Mutating a minibinder against an ankyrin repeat protein from Sodalis ligni

The target, an ankyrin repeat domain-containing protein: MIKSGQCDINKQGSEGTTALHIAAKKGDIGIVRLLLEREDINVNCVHEDGDTALMVALAEKKYDVAKALMARKNINIRTKNNLGFSLLHIAMLHERGEQSIVNALLVKGLNVNDKSNDGFTPLEIAITQGFKAGVEALLLHPHTKAGLSQDRIKNHQLRALRTNQHEIAKIFERLSGTKMMSAQEFLHTYKR

The starting 63-residue minibinder: MIDEDELTEEEKEIYSKYLPALLRNYKDKRSGRPDLSKKASKEAREISEKLYKLSGGKYLKPQ

The site has an acidic end (target Asp49, Asp51, Glu60), a hydrophobic middle (Leu83, Phe85, Leu93, Phe120, Ile125) bordered by Asp118, and a basic end (Arg152, Arg159, Arg162). The binder lays its first helix across all three. All structures and binding effects here are model predictions, and experiments might show something different. Each mutant is made from and compared with the current lead, initially the starting design.

E4D/E9F leaves predicted affinity about the same. Binder Asp4 keeps the salt bridge to target Arg159, while position 9, early in helix 1, trades its salt bridge with target Arg162 for packing against Phe186 and Leu187. Neither mutation is kept.

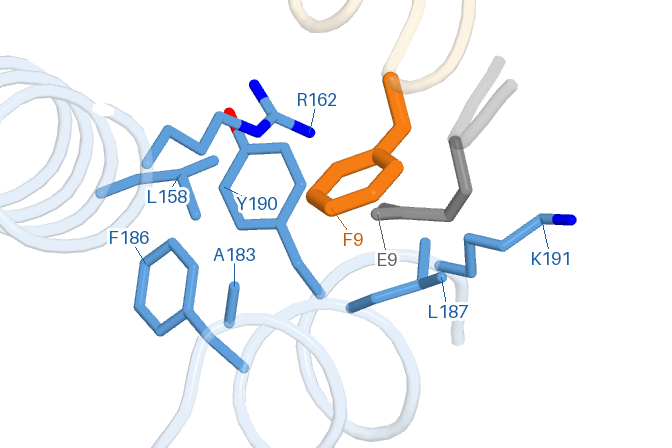
E9F near target Arg162, Phe186 and Leu187, with the old side chain gray, the new one orange and target residues blue. Each close-up shows one of several predicted models, with close polar atoms joined by dashes; the text goes by what most predictions agree on, which may be fewer bonds.

E4L/R30H also has a neutral predicted effect and is set aside. Binder Leu4 gives up both an attraction to target Arg159 and a repulsion from Glu124, which may cancel. Binder His30 loses the salt bridges to target Asp49 and Asp51 but still reaches Asp51 with a hydrogen bond.

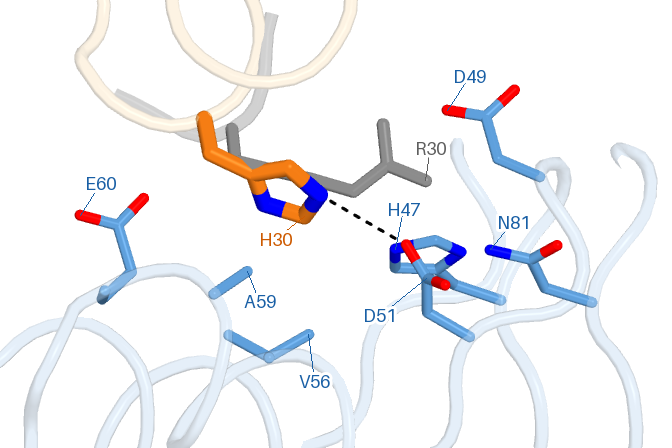
R30H beside target Asp49, Asp51 and Glu60.

E9W/Q63N is about level by the score, so the current lead stays. Binder Trp9 replaces the salt bridge with broad packing on target Leu158, Phe186, Leu187, Tyr190 and Lys191, to no evident benefit. The binder's terminal residue loses only a glancing contact with target Asn117.

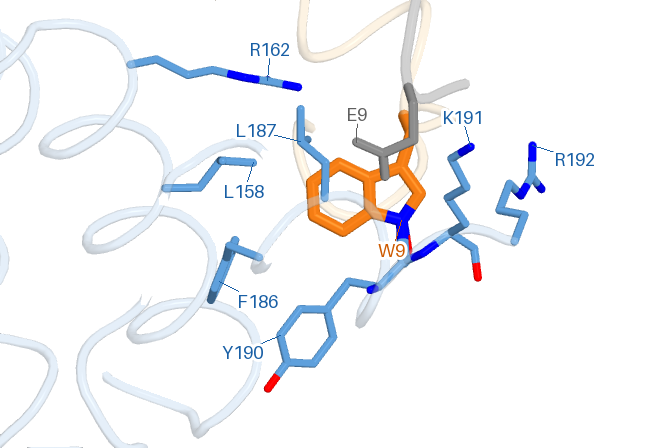
E9W with target Leu158, Phe186, Leu187 and Tyr190.

With E9V/P62R, predicted affinity again hardly moves, and nothing is kept. Binder Arg62 gains a salt bridge to target Asp118, but Val9 merely rests against target Lys191, and binder Arg30 loses its bridge to target Asp49. Gains and losses may balance.

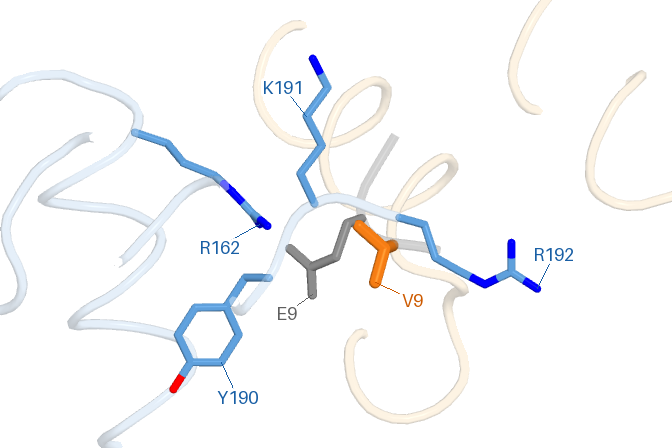
E9V near target Arg162 and Lys191.

S31A/S48A is expected to be a much stronger binder and becomes the current lead. The contacts don't readily explain it. Binder position 31 loses a backbone hydrogen bond to target Glu60, and position 48, in helix 2, has no stable target contact either way. Alanine favors helices, so a steadier fold is plausible, and binder Ile2 and Tyr15 gain hydrogen bonds to target Lys115 and Asp118. Neither mutation can be credited alone.

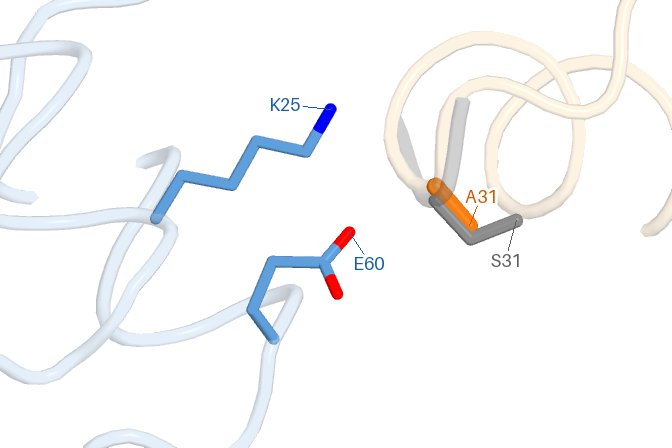
S31A beside target Lys25 and Glu60.

The predicted effect of E13D/Y18S/L19P is strongly negative, and the binder can no longer be placed reliably. Previously, binder Glu13 lay against target Arg162, Tyr18 hydrogen-bonded to target Asp118, and Leu19 packed among target Phe120, Glu124, Ile125 and Thr128. Losing an aromatic ring while putting proline mid-helix probably damages both the packing and the helix.

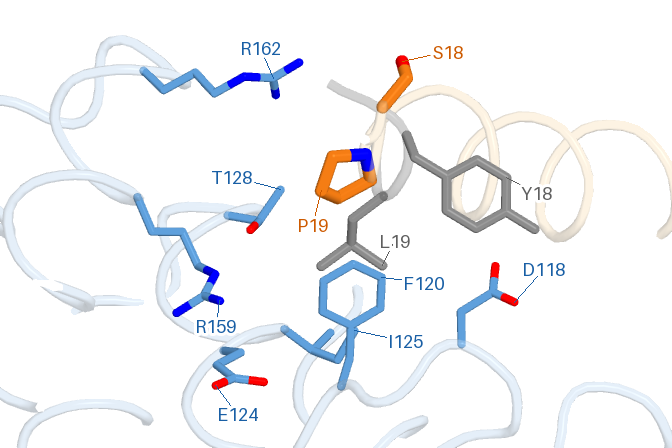
Y18S and L19P with target Asp118, Phe120, Ile125 and Thr128.

I2A/K12E/L22F has far lower predicted affinity. Binder Ala2 loses the backbone hydrogen bond to target Lys115, and Phe22 adds contact with target Phe85. Binder Glu12 drops lysine's hydrogen bond to target Asn155 and pairs with Arg159, which loses binder Glu4 as a partner. The new salt bridge may therefore just replace an old one.

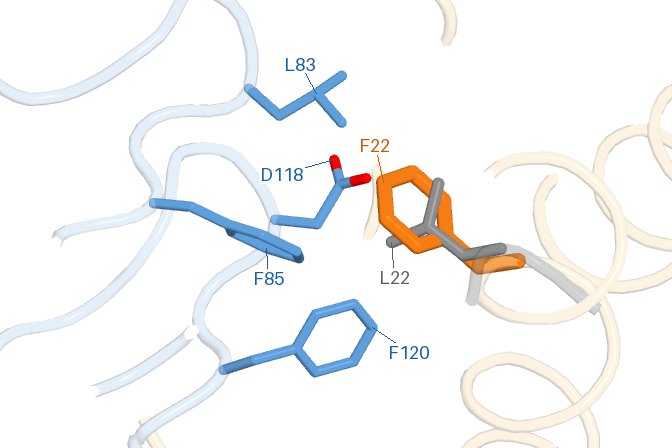
L22F among target Leu83, Phe85 and Phe120.

M1I/L23R/R30Q is far inferior by the score, with no dependable binding pose. Binder Leu23 had been seated on target Phe85, Ile125 and Gln129, a largely nonpolar spot where arginine is probably costly. However, glutamine at binder position 30 cannot form the salt bridge to target Asp51, and Met1 had touched target Lys115, so the cause is not isolated.

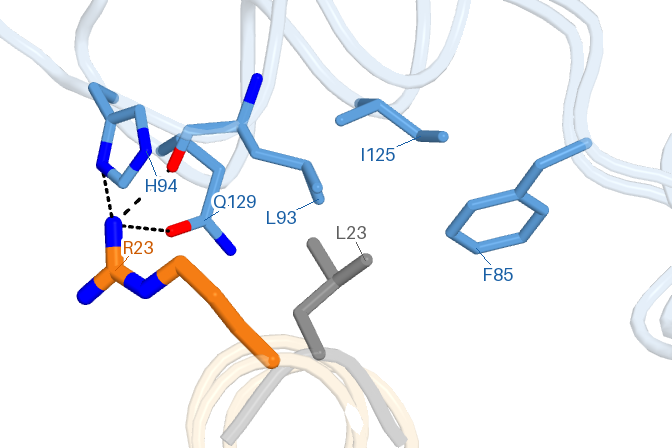
L23R with target Phe85, Ile125 and Gln129.

E4V/K12E is expected to be a much weaker binder. Binder Val4 cannot pair with target Arg159, and Glu12 again takes that partner while losing its hydrogen bond to target Asn155. Both K12E mutants fare badly, whereas removing Glu4 was tolerated earlier, which suggests that binder Lys12 matters.

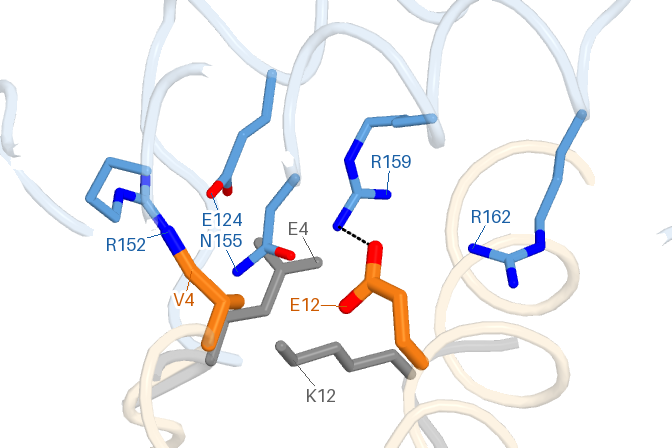
E4V and K12E near target Glu124, Asn155 and Arg159.

Predicted affinity is lower for I2M/R30M. Binder Met30 lies against target Val56, Ala59 and Glu60 but offers Asp51 no polar partner, and hydrophobic contact may be a poor substitute at this acidic end. The binder's N-terminus also loses its contacts with target Lys115, which could contribute.

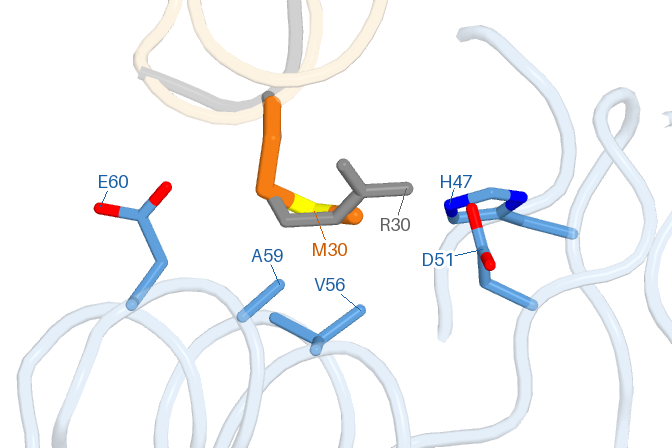
R30M among target Asp51, Val56, Ala59 and Glu60.

For P20V/R30K, predicted affinity is higher, and both mutations join the current lead. Binder Lys30 bridges target Asp49 as well as Asp51 and packs against Ala59 and Glu60, combining charge pairing with a close fit. Binder Val20 only grazes target Thr128, where proline had packed, so any benefit there may come from a more regular helix.

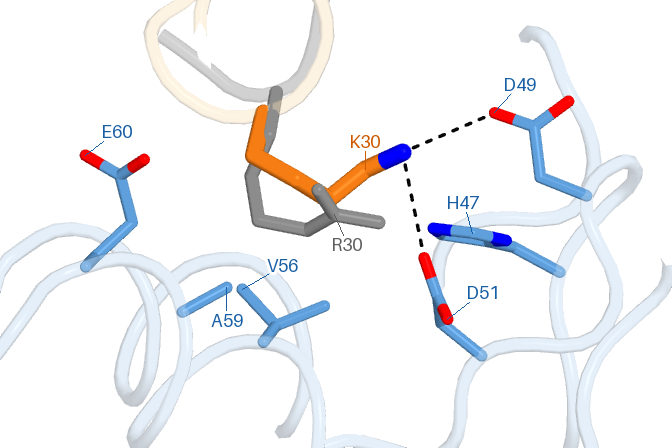
R30K with target Asp49, Asp51, Ala59 and Glu60.

E9D/P62S makes essentially no predicted difference and is not kept. The shorter binder Asp9 loses the salt bridge to target Arg162, again suggesting that it is dispensable. Binder Ser62, like the proline it replaces, makes no lasting target contact.

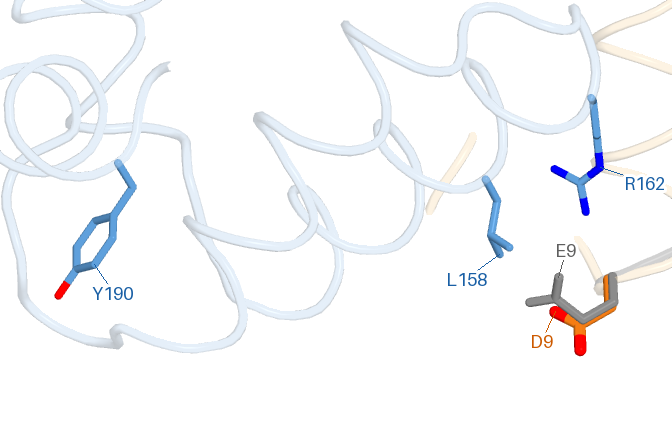
E9D near target Leu158, Arg162 and Tyr190.

K29H/G32S has a negative predicted effect. Binder His29 makes a hydrogen bond to target Asp49 where lysine made a salt bridge, and Ser32 adds one to target Lys25. The lost charge may outweigh that gain, or the loop after helix 1 may need glycine's flexibility.

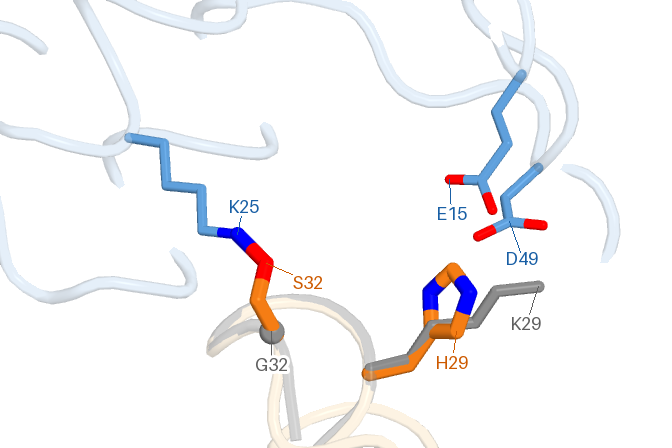
K29H and G32S beside target Lys25 and Asp49.

E9H/K27N is inferior by the score. Binder His9 still hydrogen-bonds to target Arg162, but Asn27 scarcely reaches target Leu93 and His94, which the longer lysine lay against. Neighboring binder Tyr26 also loses contacts. Since position 9 has been tolerant, K27N is the likelier cause.

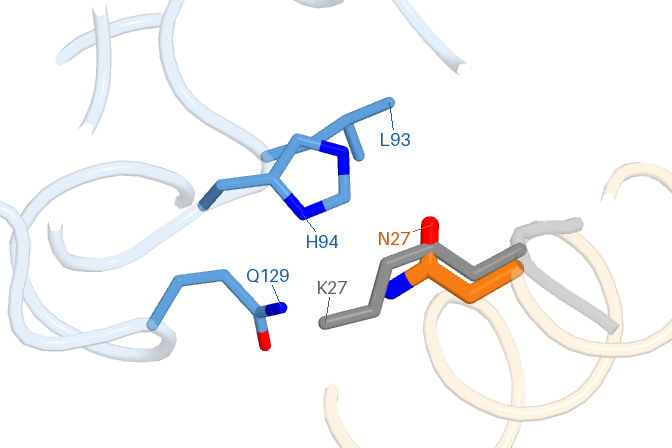
K27N with target Leu93, His94 and Gln129.

E13Q/Y15W/Y18F is expected to be a weaker binder. All three positions keep their packing partners, but the tyrosine hydroxyls are gone. Binder Tyr15 had hydrogen-bonded to the backbone of target Asp118 and Gly119, and binder Tyr18 to Asp118 too. This target loop seems to want polar partners as well as aromatic rings.

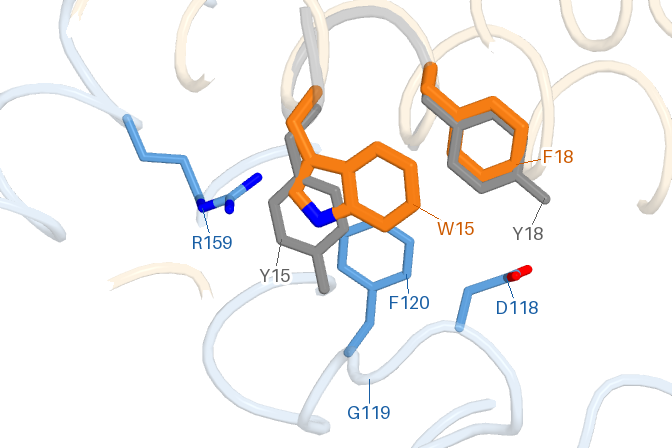
Y15W and Y18F beside target Asp118, Gly119 and Phe120.

Predicted affinity is much lower with L19F/V20E/L23I. Binder Phe19 and Ile23 retain the leucines' partners, and Glu20 touches target Thr163. Nearby, though, binder Tyr18 comes off target Phe120 and Tyr26 loses its hydrogen bond to target Asn81. Bulkier or differently branched side chains may shift the helix, although the added charge could also hurt.

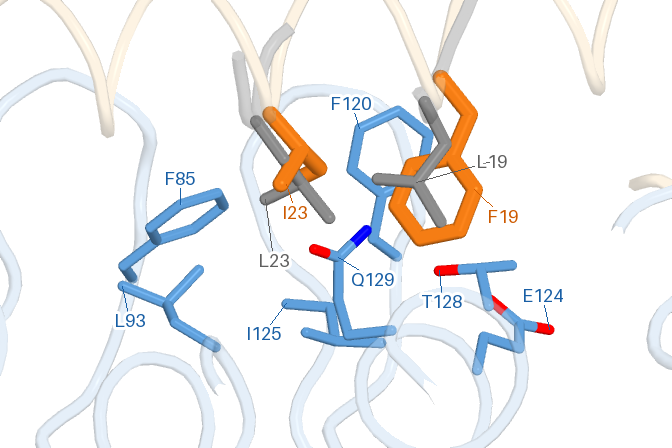
L19F and L23I among target Phe85, Leu93, Phe120 and Ile125.

L36E/K61L/P62S is superior by the score and becomes the current lead. None of these binder positions had a stable target contact before. Now Leu61 packs against target Asp118, and binder Ser62 hydrogen-bonds to it through both backbone and side chain. P62S brought no gain alongside E9D, so it may depend on Leu61. Binder Glu36, in helix 2, stays off the target but could act indirectly.

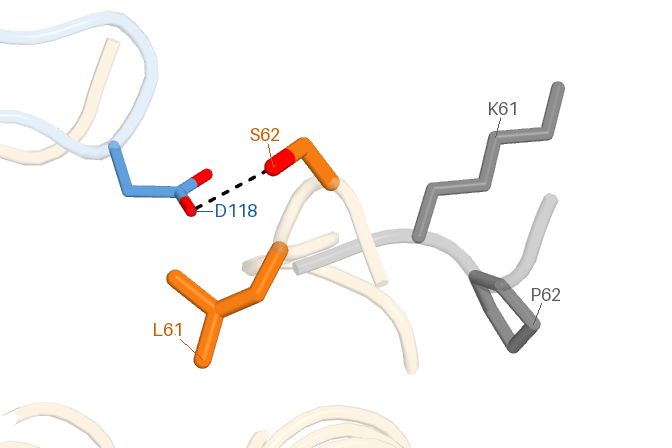
K61L and P62S beside target Asp118, with the old binder laid onto the new pose.

The best design overall carries P20V/R30K/S31A/L36E/S48A/K61L/P62S and is expected to be a much stronger binder than the start, with a confidently modelled interface.

Its sequence: MIDEDELTEEEKEIYSKYLVALLRNYKDKKAGRPDESKKASKEAREIAEKLYKLSGGKYLLSQ

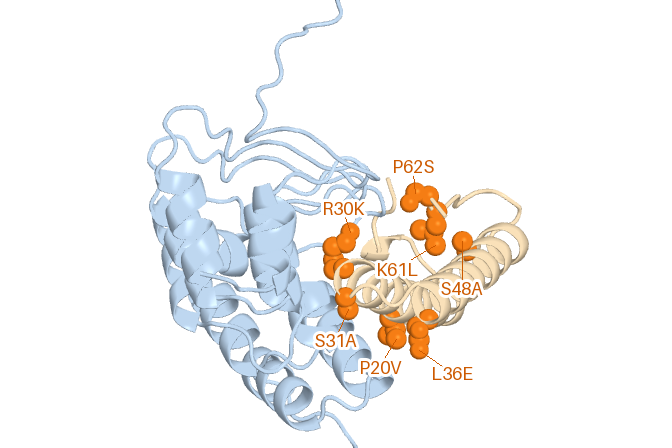
The whole final complex, with the target pale blue, the binder pale orange and side chains that differ from the start as orange spheres.

For this target, the predictions favor a regular helix presenting Leu19 and Leu23 to the hydrophobic middle, with binder Tyr26 and a long Lys27 covering target Leu93. They favor tyrosines at binder positions 15 and 18, which can both pack on target Phe120 and hydrogen-bond to the Asp118 loop, and a Leu61 and Ser62 tail against that same loop. At the acidic end, they favor binder lysines at 29 and 30 facing target Asp49 and Asp51. Binder Val20, Ala31 and Ala48 accompany gains, perhaps by supporting the fold, while position 9 accepts many side chains without reward.

The predictions argue against glutamate at binder position 12, proline, charge or altered shape at 19 and 23, losing the tyrosine hydroxyls, shortening Lys27, and leaving target Asp51 without a polar partner at binder position 30. Because every mutant combines mutations, these single-position preferences remain inferences.